Changing a nanobody against Lapidilactobacillus Prp

The target is the ribosomal-processing cysteine protease Prp from Lapidilactobacillus, possibly just one domain of it: MIQVVLHHEGDLTTPIDGYRIYGHANYAEKGQDIVCAAVSVLSVTITDELEAPIIESHSDNTLGVTQFKDCPENRVLINALEHGLRSIQRDYGGFIAVNDATGGW

The starting binder is a nanobody (VHH): QVQLQESGGGLVQAGGSLRLSCAASGSTIRNYLMGWYRQAPGKQRELVAVIFGRGTNYADSVKGRFTISRDNAKNTVYLQMDSLRPEDTAVYYCNAMDLFGGEGEYWGQGTQVTVSS

In silico complex, binder last:
């Protein structure tokens, strides 16, 4: 199962200021897993466009992205990432879990 | 499957510069978290720098001196090393991590960097 953590700078009503994505969907065989492919394309595309992000350590096959600039352009990108990931979860709920975090990760 | 080949290592005097290259084949590096690691004799391999998208991060010991970059058209990751110090002497390894596809990690063979005083 893919695990997604959307981190908020304050409570859940505040903007997302970081995200972590890790694990595998195990929906289908390697190279045929449409859930992994969807998460990968979305994550790559959004992270590629963010203004000044920091990539966290990846020693456990985790993508962590933090400290991106709080600006309208990045808010749109982060909203698109969240909406896309939750849409995948709605359709493939046994293969991806999207969770929110405040404070510690 | 990804194959990684490092180049650009060598002997350089302290204060000098080197640029390492990591040429990848078999898959596009865009979908991988790419990184440089180093291992000095008798020490554990340590992270030097990572790049994903336009996001980067560095070990504290190299911040301000080293710059990771990539060229997706050439399928190549670079490490520009400036203001080199004897303690930067190590074998430098390129790494590609498949975050979502279940392939794990791919490593290059390494390139030696030796910084003389």
């Amino acid at each position: 199962m893919i695990q997604v953590v959307l981190h908020h700078e304050g409570d859940l009503t505040t903007p997302i200021d970081g995200y972590r994505i890790y694990g595998h969907a195990n929906y289908a065989e390697k190279g045929q897993d449409i859930v992994c492919a969807a998460v990968s394309v979305l994550s790559v595309t959004i992270t590629d466009e963010l203004e000044a992000p920091i990539i966290e350590s990846h020693s456990d096959n985790t993508l962590g992205v933090t400290q991106f600039k709080d600006c309208p352009e990045n808010r749109v990108l982060i909203n698109a990432l969240e909406h896309g990931l939750r849409s995948i979860q709605r359709d493939y709920g046994g293969f991806i879990a999207v969770n929110d975090a405040t404070g510690g990760w | 499957q990804v194959q990684l080949q490092e180049s650009g290592g060598g002997l350089v005097q302290a204060g000098g510069s080197l640029r390492l290259s990591c040429a990848a084949s078999g898959s596009t590096i865009r979908n991988y978290l790419m990184g440089w690691y180093r291992q000095a004799p008798g020490k554990q391999r340590e992270l030097v720098a990572v790049i994903f998208g336009r996001g980067t991060n560095y070990a504290d010991s190299v911040k301000g001196r080293f710059t990771i970059s990539r060229d997706n058209a050439k399928n190549t990751v670079y490490l520009q090393m400036d203001s080199l110090r004897p303690e930067d002497t190590a074998v430098y390894y390129c790494n590609a991590m498949d975050l979502f596809g279940g392939e794990g990690e791919y490593w290059g063979q390494g390139t030696q960097v030796t910084v003389s005083s």

Numbering runs straight along each chain, with no antibody scheme. Every structure and effect on binding here is computed, not measured.

The nanobody sits across a target helix and the strands beside it. CDR2 places Phe52 among target Val44, Thr47, Ile55 and Leu63, while Thr56 and Asn57 hydrogen-bond to the target's Ile55 backbone. CDR3 sets Phe100 against target Ile21, Val39, Ser40 and Ser43. In CDR1, Arg30 leans on target Val44, and framework Arg70 forms a salt bridge with target Asp48. Each candidate is made from the best design so far, the template, and compared with it.

1. Following Gly101 to Tyr, the binder is predicted to bind more tightly. This CDR3 glycine only grazes the target, whereas tyrosine rests against target Lys30, Cys36 and Ala37. Covering that surface probably outweighs the backbone hydrogen bond that binder Gly102 loses with target His24. This becomes the template.

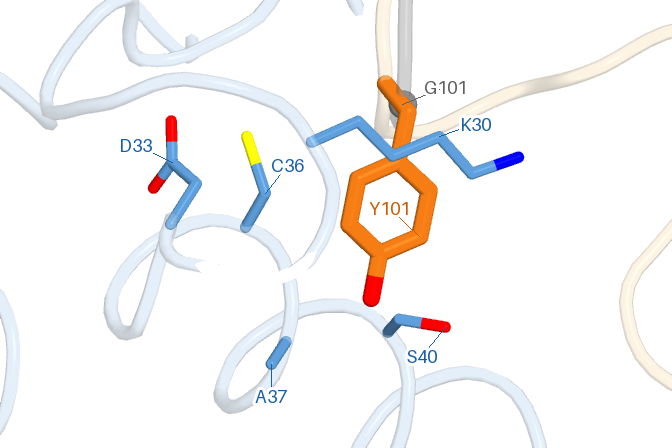
Gly101 to Tyr near target Lys30, Cys36 and Ala37, with the old side chain gray, the new one orange and target residues blue. These views use one predicted model apiece and draw its polar contacts as dashes; a bond that most other predictions lack is treated as absent in the text.

2. The computed binding call for Leu99 to Trp is a loss. This CDR3 leucine touches target Asn61 and Leu63. Tryptophan keeps Leu63 and reaches Ile21 and Ser43 instead of Asn61, but binder Arg30, Leu33 and Val50 each lose a contact. The large ring may be nudging the other loops out of place, and Leu99 stays.

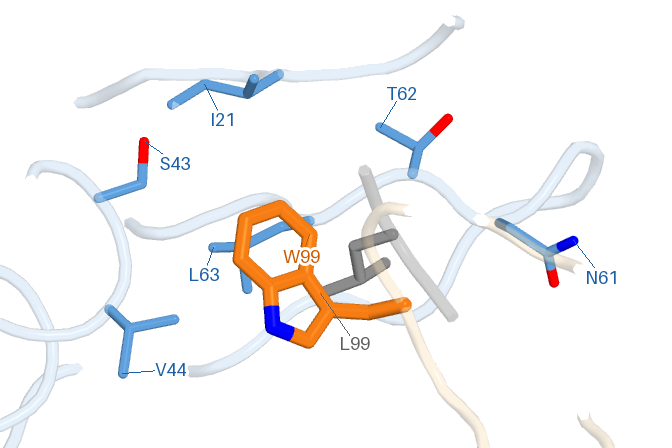
Leu99 to Trp, with target Ile21, Ser43, Asn61 and Leu63.

3. Changes: Tyr32 to Asn and Gly55 to Leu. Predicted hold on the target: much looser. In the template, CDR1's Tyr32 just brushes target Lys30, and CDR2's Gly55 brushes target Pro53 and Ile55. The variant cannot be placed reliably, so contacts offer no explanation. Either residue might support its loop's shape, and both are retained.

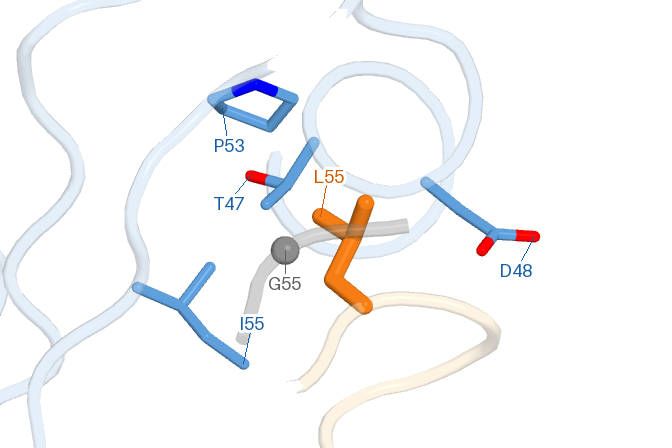
Gly55 to Leu beside target Pro53 and Ile55.

4. Introducing Phe100 to Ile is expected to lower binding. The CDR3 ring spans Val39, Ser40 and Ser43 on the target helix, and isoleucine keeps only Ser40. A shorter, branched side chain seems unable to fill the same space. The template keeps Phe100.

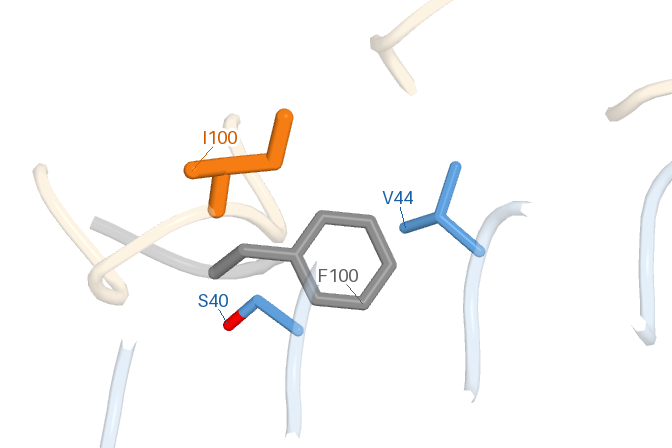
Phe100 to Ile near target Ser40 and Val44, with the old binder laid onto the new pose.

5. In the model, the Phe52 to Met variant seems to bind less strongly than the template. Methionine meets the same target residues, Val44, Thr47, Ile55 and Leu63, while neighbouring binder Arg54 trades its Asp48 contacts for Glu49 and Glu51. The contacts give no clear reason, though a rigid ring may fill this mostly hydrophobic patch better than a flexible chain. Methionine is dropped.

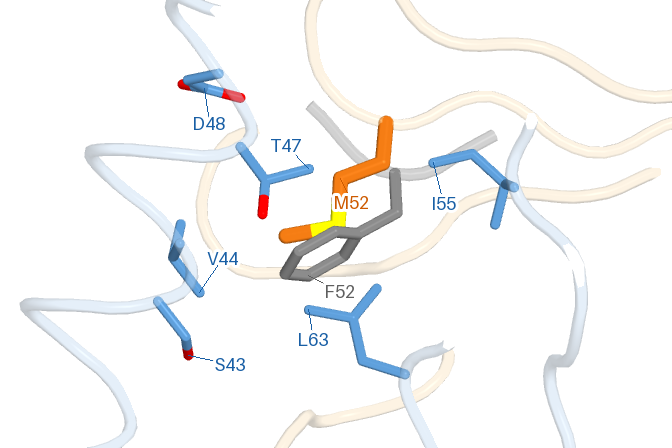
Phe52 to Met among target Val44, Thr47, Ile55 and Leu63.

6. With Phe52 to Tyr, the binder is predicted to grip more tightly. Tyrosine keeps the ring's contacts and adds hydrogen bonds to target Ser43 and the Val44 backbone. Burying a hydroxyl is costly unless it finds partners, and here the helix appears to supply them. Tyr52 joins the template.

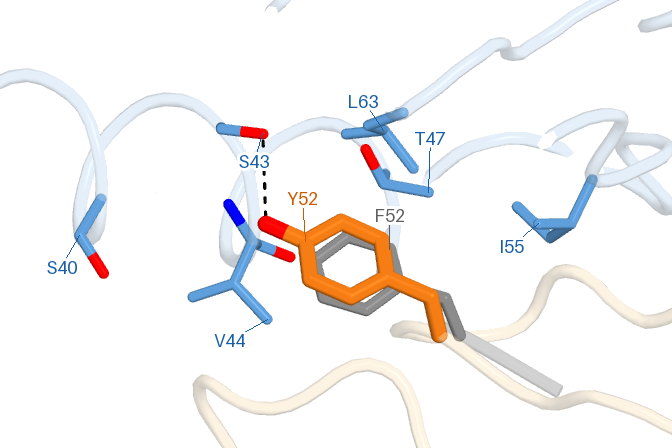
Phe52 to Tyr, with target Ser43, Val44, Thr47, Ile55 and Leu63.

7. For Asn31 to Phe together with Asp98 to Glu, the computed call is a gain. In CDR1, asparagine hardly reaches the target helix, but phenylalanine lies across its Ser40, Val41 and Val44. In CDR3, Asp98's backbone bond to target Asn61 gives way to a salt bridge from the longer Glu98 to target Lys30, which binder Glu103 gives up. Either change could be responsible, and both carry forward.

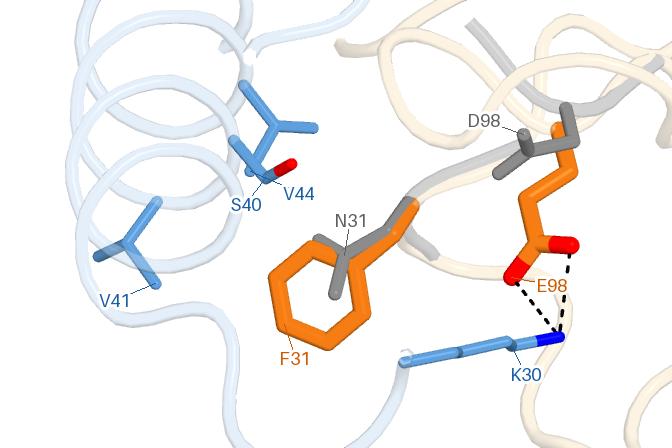
Asn31 to Phe and Asp98 to Glu, with target Lys30, Ser40, Val41 and Val44.

8. Change: Leu33 to Phe. Modelled hold on the target: looser. This CDR1 leucine makes only glancing contact with the target strands, and phenylalanine presses against their Ile55, His58 and Leu63. However, binder Phe31 loses target Val41 and Val44, and Arg30 loses a hydrogen bond to target Thr45. The extra bulk seems to shift CDR1 on the helix, so Leu33 stays.

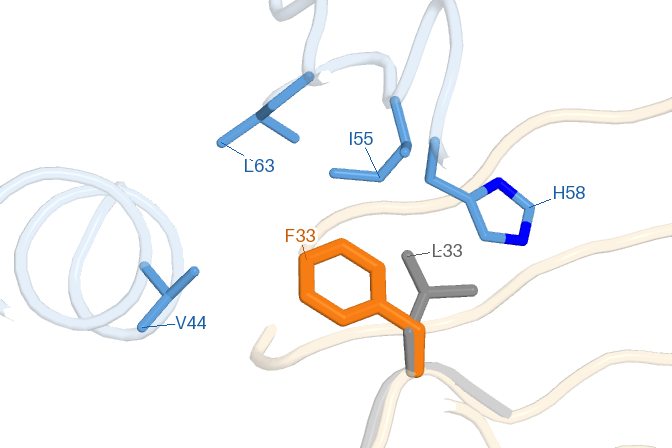
Leu33 to Phe near target Ile55, His58 and Leu63, with the old binder laid onto the new pose.

9. Introducing Arg30 to Lys and Gly102 to Val is predicted to weaken binding. Arginine rests on target Val44 and hydrogen-bonds to Thr45, while lysine, despite the same charge, scarcely touches Val44. In CDR3, valine engages target His24 more than glycine does, but binder Tyr101 loses its bond to the target's Ala37 backbone. The two effects cannot be separated, and neither change is kept.

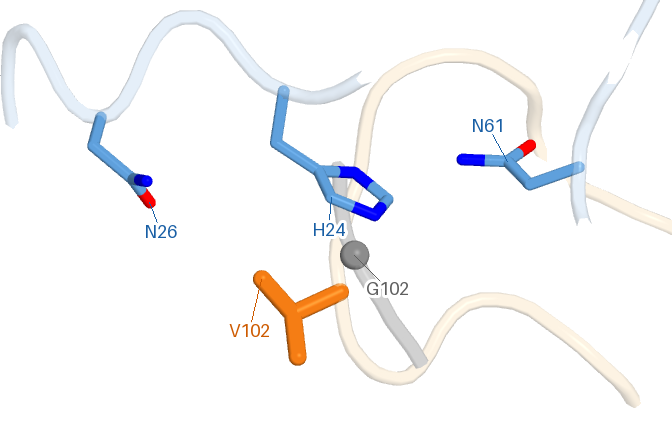
Gly102 to Val, with target His24, Asn26 and Asn61.

10. The variant with Arg54 to Ser and Tyr101 to Glu appears, by prediction, to bind more strongly. In CDR2, serine keeps arginine's contacts with target Asp48 and adds hydrogen bonds to the backbone of Thr47, Asp48 and Leu50. A small hydroxyl plausibly suits the exposed carbonyls where this helix ends. Glu101 gives up target Lys30 and Ala37, but still touches Cys36 and bonds to the Gly31 backbone. Both enter the template, with their separate contributions unknown.

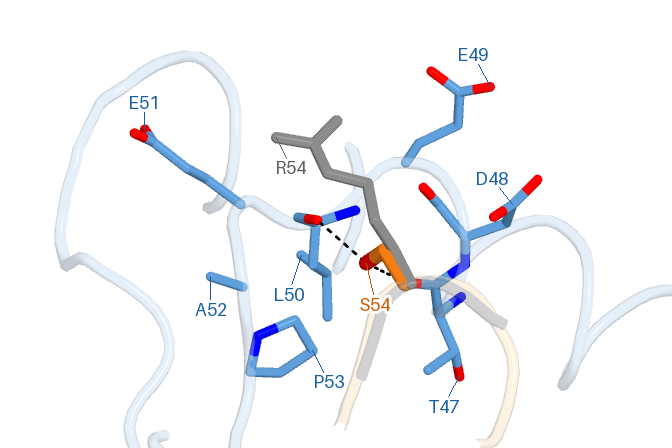
Arg54 to Ser beside target Thr47, Asp48 and Leu50.

11. Following Met97 to Phe and Glu101 to Gly, the binder is expected to bind less tightly. Methionine lies along target His58, Ser59 and Asn61, of which the stiffer phenylalanine keeps only Asn61. Glycine loses the bond to target Gly31 and most of the Cys36 contact, consistent with candidate 1 favoring a side chain here. Other CDR3 residues also let go of Asn61. Either change may be at fault, and the template stands.

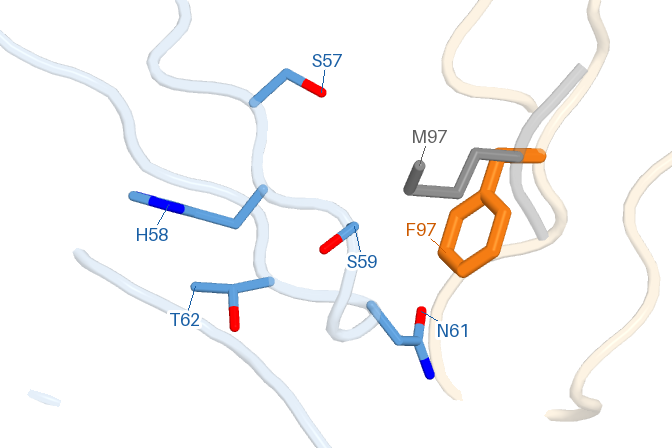
Met97 to Phe, with target His58, Ser59 and Asn61.

12. The predicted call for Gly53 to Glu is a large loss. This CDR2 glycine sits just off target Val44, Thr47 and Asp48, and the variant yields no trustworthy complex. My guess is that glutamate crowds the helix and brings negative charge too near Asp48. Gly53 stays.

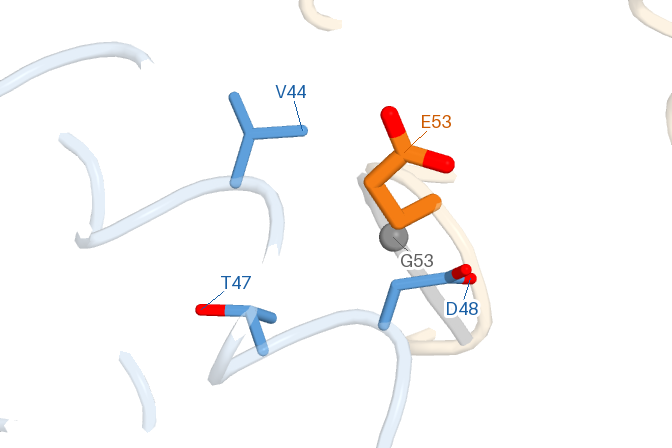
Gly53 to Glu beside target Val44, Thr47 and Asp48.

13. Changes: Arg30 to Glu and Glu98 to Asp. Computed hold on the target: far looser. Glu30 loses arginine's bond to target Thr45 and most of its Val44 contact, and the charge reversal may sit badly with target Asp48. The shorter Asp98 loses the salt bridge to target Lys30 and the backbone bond to Asn61. Earlier templates tolerate Asp98, which casts suspicion on Glu30 without isolating it. Both are discarded.

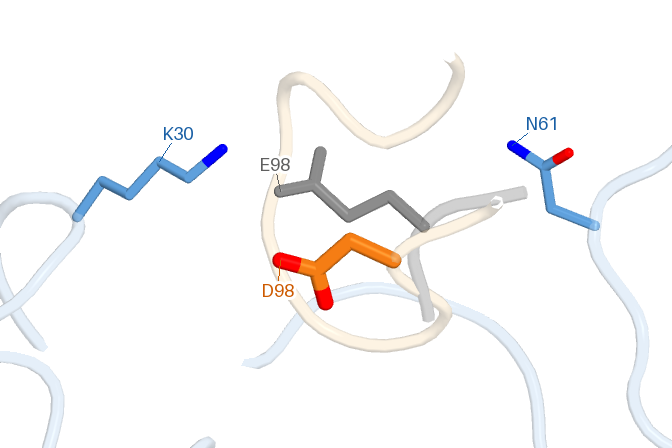
Glu98 to Asp, with target Lys30 and Asn61.

14. Introducing Val50 to Trp and Gly102 to Ser is predicted to lower binding sharply. In CDR2, tryptophan adds target Ser57 to valine's Ile55 contact, and Ser102 gains hydrogen bonds to target His24 and Asn26. Yet binder Arg30 loses target Val44 and Thr45, and Phe31 loses Ser40. As in candidate 8, bulk facing the strands may unsettle CDR1, although serine could contribute. The template is unchanged.

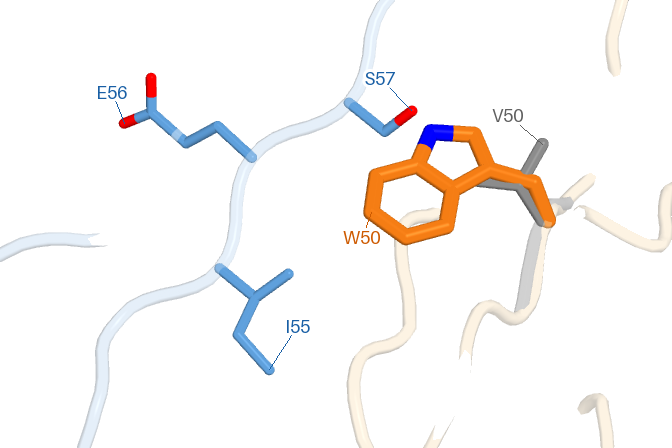
Val50 to Trp near target Ile55 and Ser57, with the old binder laid onto the new pose.

15. The variant with Phe100 to Ser and Glu101 to Gln seems, in the computation, to bind far less strongly. No dependable binding position emerges. Serine removes the ring lodged among target Ile21, Val39, Ser40 and Ser43, while glutamine removes the charge beside target Gly31 and Cys36. Candidate 4 makes the missing ring the likelier cause, and neither change carries forward.

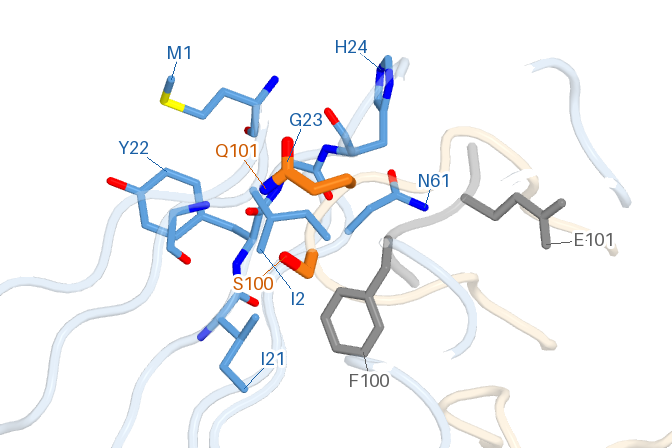
Phe100 to Ser and Glu101 to Gln near target Ile21, Tyr22, Gly23 and His24, with the variant laid onto the earlier design's pose.

16. After Phe100 to Tyr and Tyr106 to Ser, predicted binding is less tight. Tyr100 keeps the ring's contacts, reaches target Ile2 and hydrogen-bonds to Ser43 and the Ala25 backbone. Further along CDR3, Ser106 loses tyrosine's faint touch on target Lys30. Meanwhile binder Met97 slips off target His58 and Ser59, and Leu99 off Asn61. Either the added hydroxyl or the lost Tyr106 ring could be shifting the loop, and both changes are dropped.

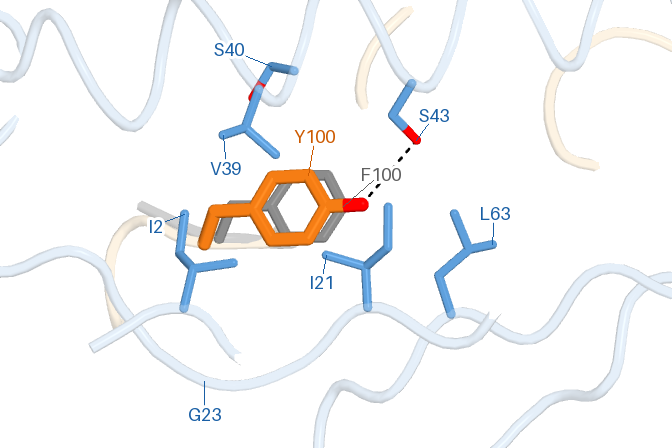
Phe100 to Tyr among target Ile2, Ile21, Val39, Ser40 and Ser43.

17. The computed call for Gly104 to Gln is essentially no change. This CDR3 glycine makes a backbone hydrogen bond to target Asn61, whereas glutamine only skims Asn61 and Lys30. That bond appears dispensable, but with nothing gained the template keeps glycine.

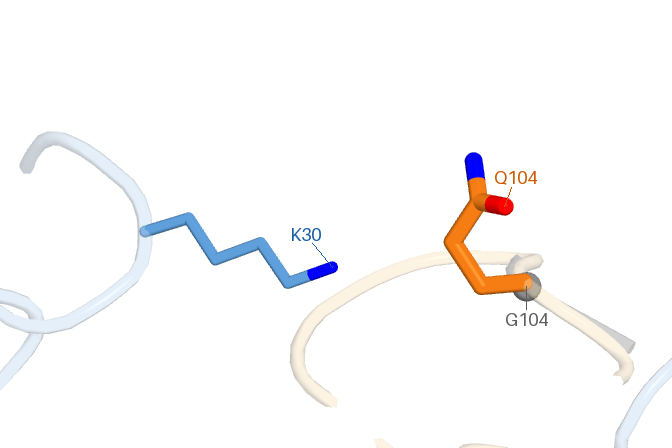
Gly104 to Gln near target Lys30.

The best design overall is candidate 10, carrying Asn31 to Phe, Phe52 to Tyr, Arg54 to Ser, Asp98 to Glu and Gly101 to Glu. Its interface is modelled with confidence, and it is predicted to bind far better than the start.

Its sequence is: QVQLQESGGGLVQAGGSLRLSCAASGSTIRFYLMGWYRQAPGKQRELVAVIYGSGTNYADSVKGRFTISRDNAKNTVYLQMDSLRPEDTAVYYCNAMELFEGEGEYWGQGTQVTVSS

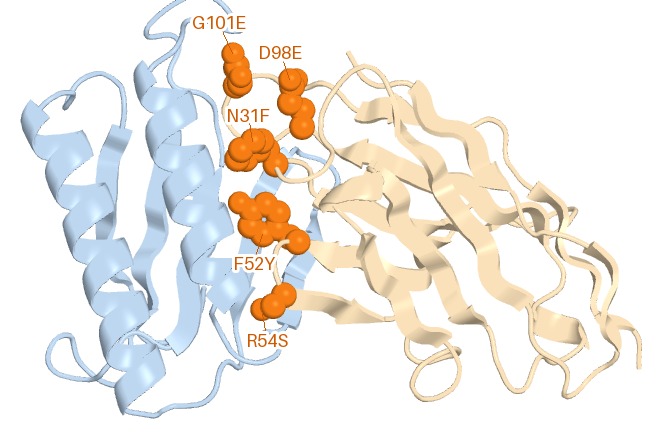
The whole final complex, with the target pale blue, the binder pale orange and side chains that differ from the start as orange spheres.

So what does this target want? The predictions favor aromatic rings along its helix, most clearly Tyr52, whose hydroxyl finds partners at target Ser43 and Val44, and Phe100 against target Val39, Ser40 and Ser43. Position 101 does better with a side chain that reaches target Cys36. With less certainty, since the evidence comes from paired changes, they also favor Phe31 over target Val41 and Val44, Arg30 at target Thr45, a small polar Ser54 at the helix end, Glu98 reaching target Lys30, and a flexible Met97 along target His58 to Asn61.

The predictions argue against large rings at binder positions 33 and 99, and possibly 50, against replacing the rings at 52 or 100 with non-aromatic side chains, and against an acid at 53 or probably 30. New local contacts tend not to pay when the existing ones on the helix are lost.